# Substitutions in a minibinder for a Chitinophaga AAA domain-containing protein

The target is an AAA domain-containing protein from Chitinophaga, possibly a single domain of it.

Target sequence: MNFNPKKLFVIVGYPHTGKTKTLQQIFQRRLFFPFKQPIQAPSLGAAPFIVVNNSDTNHRSDDQLARIRSALHFHTETDTSFLIPASLVFDDSIRDMKGILAYLNRSGLDVHYLVLRNSWFDKHVISDDDLLLLEQHVENGTIHILDRLVTQSKLRFDERVKEIEALMRTVVESRVRYCE

Starting binder sequence: HPEEESEEEAEEDAAWFAEAAREERLWDQYMDQFYDQVAPLLSPDGYLSDEDFDIAWEIFEKIVAAYEAALDQ

The two are predicted to dock like this:
């Protein structure tokens, strides 16, 4: 057994922050199927990825967790990293993300949260209270805040995707990123 | 007319965001169908056996093909 934990990136944001479209632009494809062989993106180098697209404005968090667990289980023996979107929701009996965070804390993966602070469709900004709650519930992971304003601007949305790609590439190519 | 050029740029961006939203909603619909069909195959812990994996794979490929066809319409 190797003890180099697989990397898992979580794109975190309120609904309509462009999580799914970000995944699509990184990999230059519309479709992500967690039960197929890993894929690569030119911007991320040679690192292979399984993308689990959980983004849905109406999905229950326990359904989202089940999809994540199934994909990770399917790829137990696969040499890959993972990329998933997750909606930032607290104190909601159906959509609360605490169960997903607790699972990831125990997963043994090298988890990196990429927080999209600004929405792409409207002017919602993740509140300081929600950021604090996220920080309190992330026990084993690194939180990266992306605060670029992208509302209704394709150019600025593209720039945020490039920031995400650069960050992810640095993480997959580096062994020492603890100062983040 | 600067305001008209700005309106055209805003309309192009809005169309792009609207199409992105349509694609996302369509994907969610087809993935819901996939998981509904796979759910009976999952163990109580949410895992697939090796035998049931081949079945889930076939379901997934059929759903994918339908989604790709729907996207191009």
């Amino acid at each position: 057994m190797n003890f180099n934990p697989k990397k898992l990136f979580v794109i975190v944001g309120y609904p309509h922050t462009g999580k799914t479209k970000t995944l699509q632009q990184i990999f230059q494809r519309r479709l992500f199927f967690p039960f197929k062989q890993p894929i690569q993106a030119p911007s991320l180098g040679a690192a292979p990825f399984i993308v689990v697209n959980n983004s849905d404005t109406n999905h229950r968090s326990d359904d989202q967790l089940a999809r994540i667990r199934s994909a990770l289980h399917f790829h137990t023996e696969t040499d890959t990293s993972f990329l998933i979107p997750a909606s930032l929701v607290f104190d909601d009996s159906i959509r609360d993300m605490k169960g997903i965070l607790a699972y990831l804390n125990r997963s043994g993966l090298d988890v990196h949260y990429l927080v999209l602070r600004n929405s792409w469709f409207d002017k919602h900004v993740i509140s300081d209270d929600d950021l604090l709650l996220l920080e309190q519930h992330v026990e084993n992971g690194t939180i990266h805040i992306l605060d670029r304003l992208v509302t209704q601007s394709k150019l600025r949305f593209d720039e945020r995707v490039k920031e995400i790609e650069a960050l992810m590439r640095t993480v997959v190519e580096s062994r020492v990123r603890y100062c983040e | 007319h600067p305001e008209e050029e700005s309106e055209e740029e805003a309309e192009e961006d809005a169309a792009w965001f609207a199409e992105a939203a349509r694609e996302e909603r369509l994907w969610d619909q087809y993935m819901d169908q996939f998981y509904d069909q796979v759910a009976p195959l999952l163990s109580p812990d949410g895992y697939l056996s090796d035998e049931d994996f081949d079945i889930a794979w076939e379901i997934f490929e059929k759903i994918v093909a339908a989604y790709e066809a729907a996207l191009d319409q």

All structures and binding effects here are computed predictions, not measurements.

## Glutamine in place of Trp16

Q: The starting binder, our working design, has no reliable placement on the target, so its contacts are unknown. What does glutamine in place of Trp16, in its first helix, do?

A: Predicted binding is weaker. The placement stays uncertain, so no contact explains the result, and Trp16 is kept.

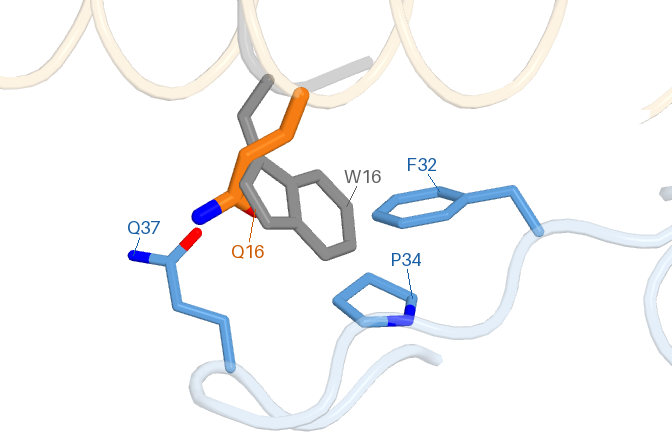
Glutamine in place of Trp16 near target Phe32, Pro34 and Gln37, with the old binder overlaid on the new pose (old side chain gray, new orange, target residues blue). Here and below, any dashes link polar atoms that lie close in one sampled model; the text follows the consensus of the predictions, so the two can differ.

## Leucine in place of Phe17, tyrosine in place of Phe53

Q: Binder Phe17 lies in the first helix and Phe53 in the second, neither with known partners. What follows from leucine at 17 and tyrosine at 53?

A: Predicted binding is about the same. The model still cannot place the binder reliably, and neither substitution is kept.

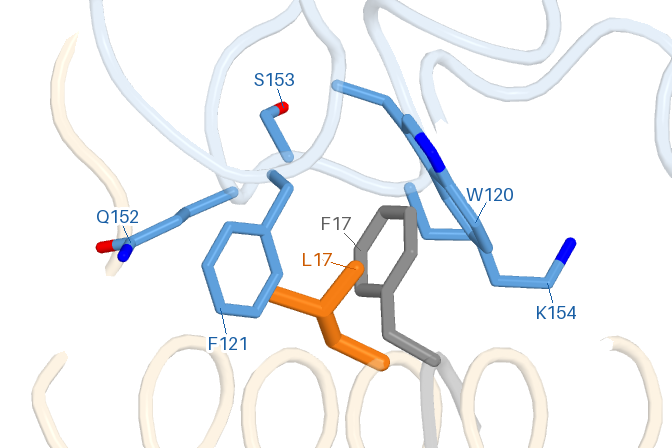
Leucine in place of Phe17, with target Trp120, Phe121 and Gln152 to Lys154.

## Phenylalanine in place of Glu61

Q: What if phenylalanine replaces binder Glu61, a second-helix residue with no established contacts?

A: The prediction hardly moves. The new ring finds no consistent partner on the target, which may be why, and Glu61 stays.

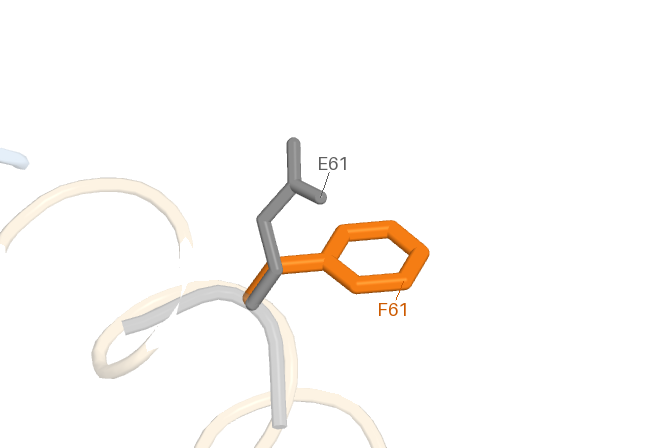
Phenylalanine in place of Glu61, old binder overlaid on the new pose, with no target residue close enough to draw.

## Methionine in place of Phe17, proline in place of Glu24

Q: The binder's first helix takes methionine at 17 and proline at 24, where the old contacts are unknown. How does it fare?

A: It is less likely to bind, by the model, and is dropped. Its placement remains uncertain. Proline lacks the backbone NH that helical hydrogen bonding needs, so it is a suspect.

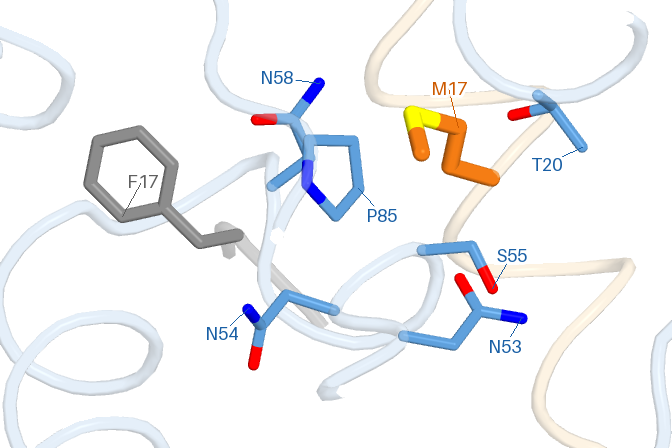
Methionine in place of Phe17, old binder overlaid on the new pose, with target Thr20, Asn53 to Ser55, Asn58 and Pro85.

## Methionine in place of Phe17

Q: What does methionine in place of binder Phe17 do alone?

A: Predicted binding is essentially unchanged, the placement is unresolved, and Phe17 stays. This points to proline as the source of the previous variant's loss.

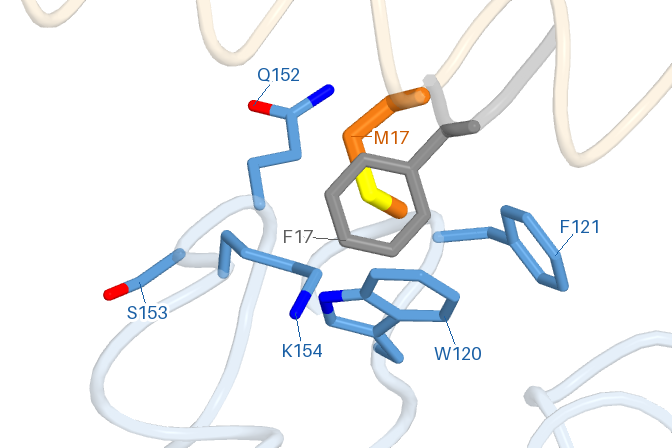
Methionine in place of Phe17, with target Trp120, Phe121 and Gln152 to Lys154.

## Tyrosine in place of Phe60

Q: Tyrosine adds a hydroxyl to binder Phe60, whose second-helix ring has no known partner so far. Does it matter?

A: Predicted binding stays level. Tyr60 rests against target Phe33, but this brings no clear gain, and the working design keeps Phe60.

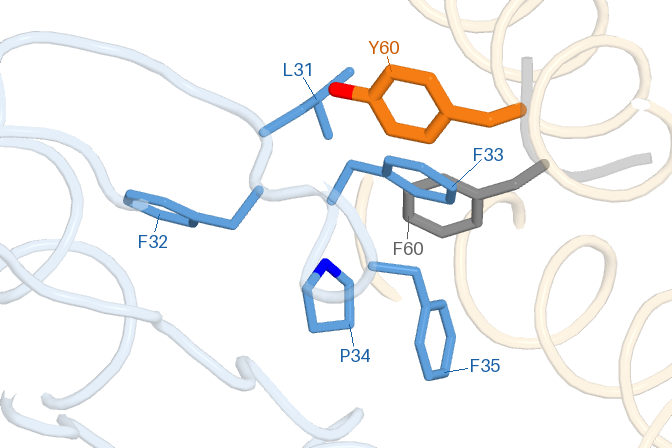
Tyrosine in place of Phe60, with target Leu31 to Phe35.

## Lysine in place of Glu24, proline in place of Asp72

Q: Two binder acids without established contacts change: Glu24 to lysine, and Asp72, at the second helix's end, to proline. What happens?

A: Predicted binding weakens, and both are discarded. With the complex still uncertain, the charge reversal cannot be told apart from the backbone constraint as a cause.

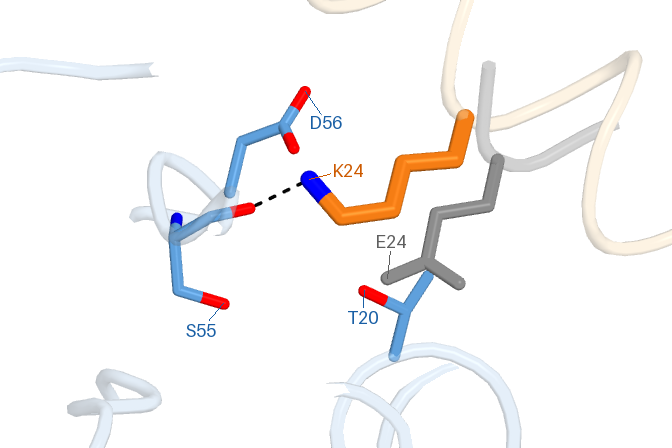
Lysine in place of Glu24, with target Thr20, Ser55 and Asp56.

## Proline in place of Glu24, glutamate in place of Asp72

Q: What about proline at binder position 24 and glutamate, a longer acid, at 72?

A: By the model, this variant is less likely to bind, so it is set aside. No dependable contacts emerge. Both variants with Pro24 lose ground, consistent with a disturbed helix, although proline is not tested alone.

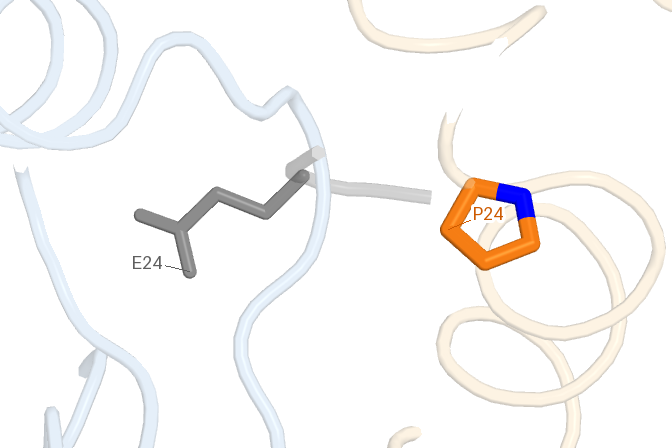
Proline in place of Glu24, old binder overlaid on the new pose, with no target residue close enough to draw.

## Histidine in place of Trp16, serine in place of Asp32

Q: Binder Trp16 and Asp32, both in the first helix and without known partners, become histidine and serine. What is the effect?

A: Weaker binding is predicted, and neither is kept. The placement is too uncertain to explain why. Both variants lacking Trp16 fare worse, suggesting its large ring is useful, but Ser32 may contribute here.

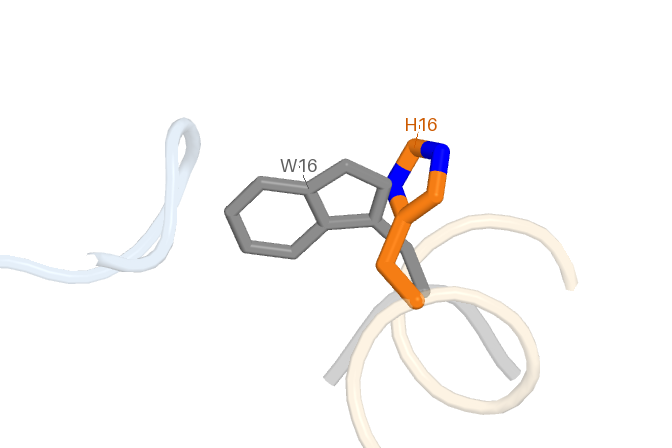
Histidine in place of Trp16, old binder overlaid on the new pose, with no target residue close enough to draw.

## Tyrosine in place of Trp27

Q: Binder Trp27, also in the first helix, has no defined contacts. What does tyrosine do there?

A: Predicted binding is much stronger, and this variant becomes the working design. The binder now has a well-defined position. Tyr27 lies against target Leu31, Phe32, Asn53 and Asn54, and hydrogen-bonds to Asn53 and the backbone of Asn54.

This patch is partly hydrophobic and partly polar. Tyrosine probably suits it because its ring covers the nonpolar part while its hydroxyl can both donate and accept hydrogen bonds. Tryptophan is bulkier, and its side chain can only donate.

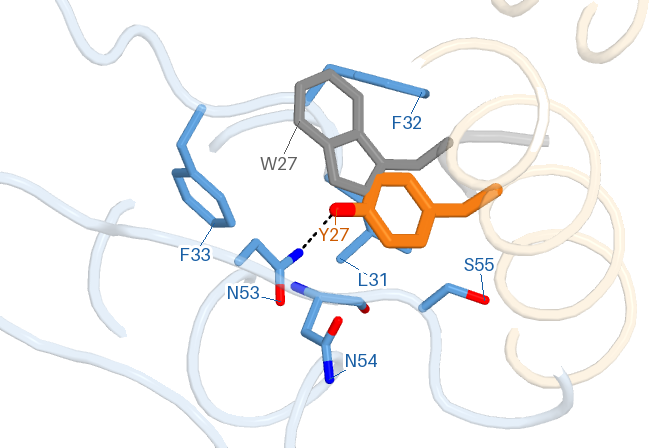
Tyrosine in place of Trp27, with target Leu31 to Phe33 and Asn53 to Ser55.

## Lysine in place of Glu24, glutamine in place of Asp28

Q: Binder Glu24 hydrogen-bonds to target Thr20 but sits near the like charge of Asp56. Binder Asp28 hydrogen-bonds to target Thr57 and the Asp56 backbone. What do lysine at 24 and glutamine at 28 bring?

A: Predicted binding is far weaker, so both acids stay. Lys24 only grazes target His16, Thr20 and Ser55, forming no salt bridge with Asp56. Gln28 hydrogen-bonds to Asp56 but loses Thr57.

The binder shifts, and its Tyr27 loses target Phe32 and the bond to the Asn54 backbone. The acids' hydrogen bonds may matter more than relief from repulsion, though the substitutions' effects cannot be separated.

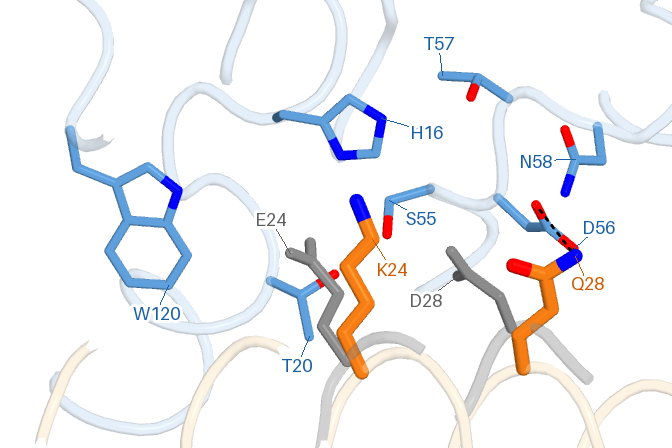
Glutamine in place of Asp28 and lysine in place of Glu24, with target His16, Thr20, Ser55 to Asn58 and Trp120.

## Glycine in place of Met31, methionine in place of Phe60

Q: Binder Met31 contacts target Phe32, Ser55 and Arg67, while binder Phe60 meets target Phe32, Phe33 and Phe35. How do glycine at 31 and methionine at 60 compare?

A: The variant is much less likely to bind, by the model, and is dropped. Neither new residue holds a lasting contact. The binder moves, and its Tyr27 loses target Phe32 and its bonds to Asn53 and Asn54.

Glycine removes a side chain and tends to loosen helices, while methionine lacks a flat ring. Either could undermine the packing around target Phe32.

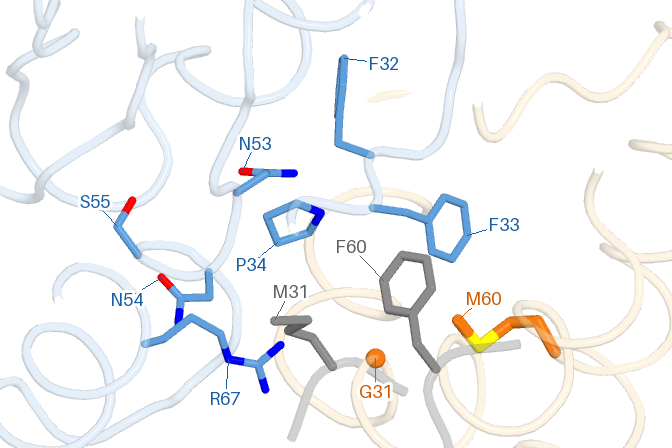
Glycine in place of Met31 and methionine in place of Phe60, with target Phe32 to Pro34, Asn53 to Ser55 and Arg67.

## Glutamate in place of Ala56, isoleucine in place of Phe60

Q: In the binder's second helix, Ala56 just brushes target Phe35, and Phe60 lies against Phe32, Phe33 and Phe35. What comes of glutamate at 56 and isoleucine at 60?

A: Predicted binding falls sharply, and the working design stands. Glu56 forms a salt bridge with target Arg67, but Ile60 reaches only Phe35. Binder Tyr27 again loses its bond to the Asn54 backbone.

Position 60 seems to need an aromatic ring: tyrosine was neutral in the starting binder, whereas methionine and isoleucine both accompany large losses. Neither is tested alone, however, and a charge beside target Phe35 could also be costly.

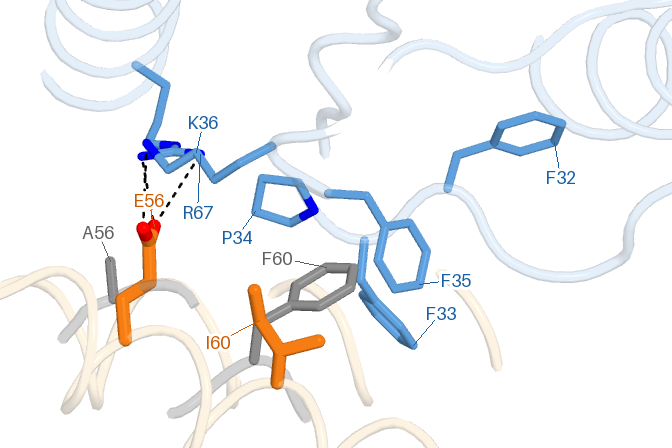
Isoleucine in place of Phe60 and glutamate in place of Ala56, with target Phe32 to Lys36 and Arg67.

## Serine in place of Asp32

Q: Binder Asp32 hydrogen-bonds to target Ser55. What happens with serine alone in its place?

A: Predicted binding is weaker, so Asp32 remains. Ser32 makes no stable contact, and binder Tyr27 loses target Asn54 while gaining a bond to the Asn53 backbone. Serine is probably too short, and a poorer acceptor than a carboxylate, to hold this polar loop.

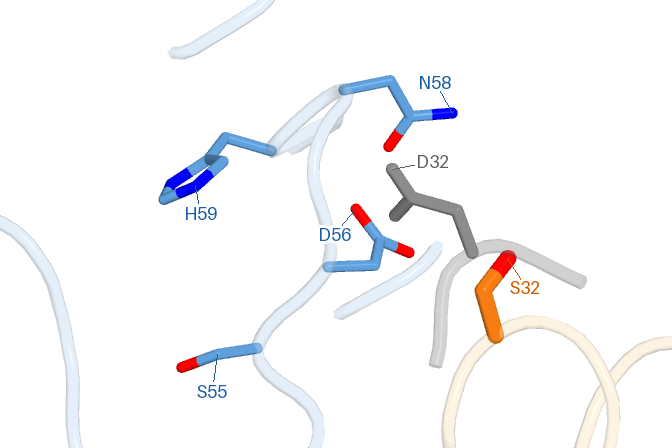
Serine in place of Asp32, with target Ser55, Asp56, Asn58 and His59.

## Tyrosine in place of Phe53

Q: Binder Phe53 sits among target Phe35, Lys36, Ser70, Ala71 and Phe74. What does tyrosine change?

A: Predicted binding is much as before, and the substitution is not adopted. Tyr53 keeps those neighbours and adds a hydrogen bond to the target's Phe35 backbone. That bond may only repay the cost of taking a hydroxyl out of water.

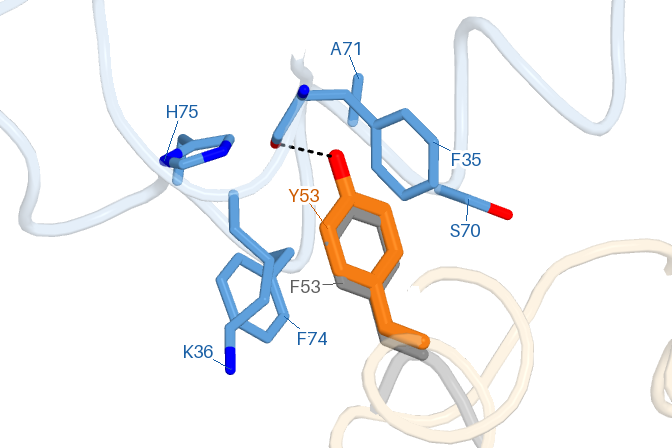
Tyrosine in place of Phe53, with target Phe35, Lys36, Ser70, Ala71, Phe74 and His75.

## Tyrosine in place of Phe53, glutamate in place of Val64

Q: Tyrosine again replaces binder Phe53, and glutamate replaces second-helix Val64, which touches target Phe32. How does the pair perform?

A: Predicted binding is stronger, and both substitutions enter the working design. Tyr53 makes the same contacts as before. Glu64 lies against target Leu31 and Phe32 and hydrogen-bonds to the Phe32 backbone.

Since Tyr53 alone is neutral, the gain likely comes from Glu64, at least in this pairing. Its methylene groups can preserve the packing while its carboxylate reaches a backbone group that valine's side chain cannot bond with.

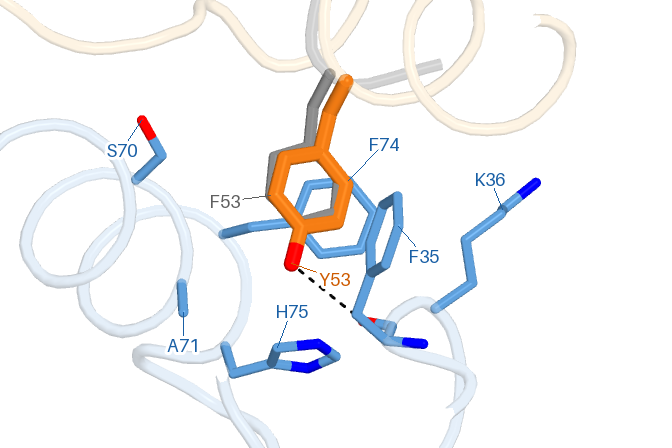
Tyrosine in place of Phe53, with target Phe35, Lys36, Ser70, Ala71, Phe74 and His75.

## Histidine in place of Phe34, isoleucine in place of Tyr67

Q: Binder Phe34, in the first helix, contacts target Phe35 and Arg67. Binder Tyr67, in the second, covers target Leu31 and Phe32. What results from histidine at 34 and isoleucine at 67?

A: The model finds this variant far less likely to bind, and it is discarded. The binder no longer has a reliable placement. A more polar ring at 34 or a shorter side chain at 67 could each weaken hydrophobic packing, and their shares are unknown.

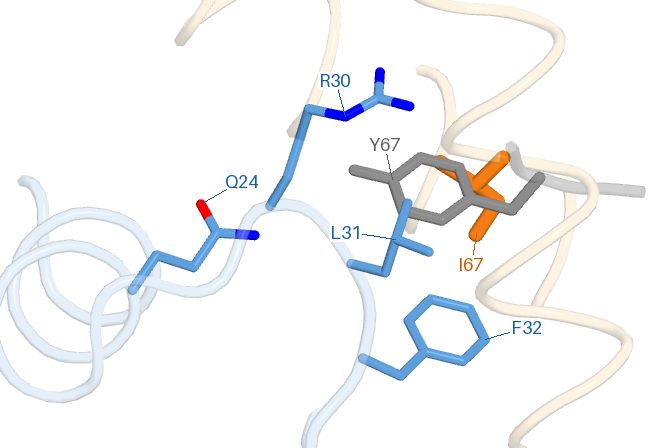
Isoleucine in place of Tyr67, overlaid on the earlier design's pose, with target Gln24 and Arg30 to Phe32.

## What the predictions favor

The best design carries tyrosine in place of Trp27, tyrosine in place of Phe53 and glutamate in place of Val64. Its interface is confidently modelled, and its predicted binding is far stronger than the starting binder's.

Final binder sequence: HPEEESEEEAEEDAAWFAEAAREERLYDQYMDQFYDQVAPLLSPDGYLSDEDYDIAWEIFEKIEAAYEAALDQ

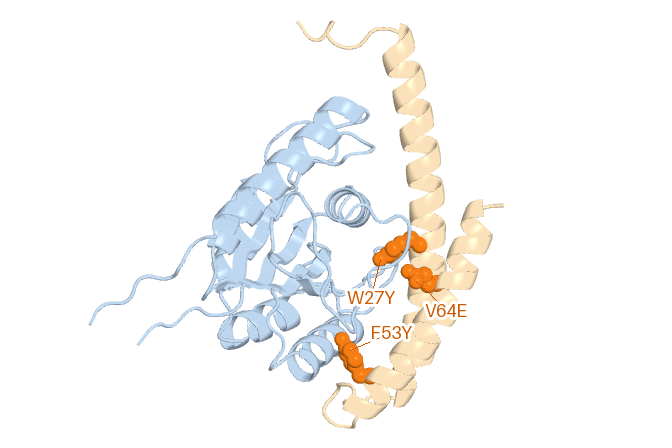
The whole final complex, with the target pale blue, the binder pale orange and side chains that differ from the start as orange spheres.

The predictions favor aromatic cover for the target's Leu31 to Phe35 loop, supplied by binder Tyr27, Phe34, Trp57, Phe60 and Tyr67, with Met31 alongside. Position 53 accepts phenylalanine or tyrosine. At a separate patch, binder Trp16 and Phe17 meet target Trp120 and Lys154.

They also favor side chains that pack and hydrogen-bond at once. Binder Tyr27, which reaches target Asn53, has the clearest support, followed by Glu64 at the target's Phe32 backbone. Binder Asp28 and Asp32 suit the target's Ser55 to Thr57 loop. Other binder acids form salt bridges, Glu23 with target Lys21, Asp54 with Lys36, and Glu68 and Asp72 with Arg30, though their individual worth is untested.

On the binder, the predictions discourage tryptophan at 27, glutamine at 16 and serine at 32. Less certainly, because the evidence comes from paired substitutions, they discourage proline or lysine at 24, glutamine at 28, glycine at 31, histidine at 34 and nonaromatic residues at 60 and 67. A new salt bridge or hydrogen bond does not ensure stronger predicted binding, especially when existing packing is lost.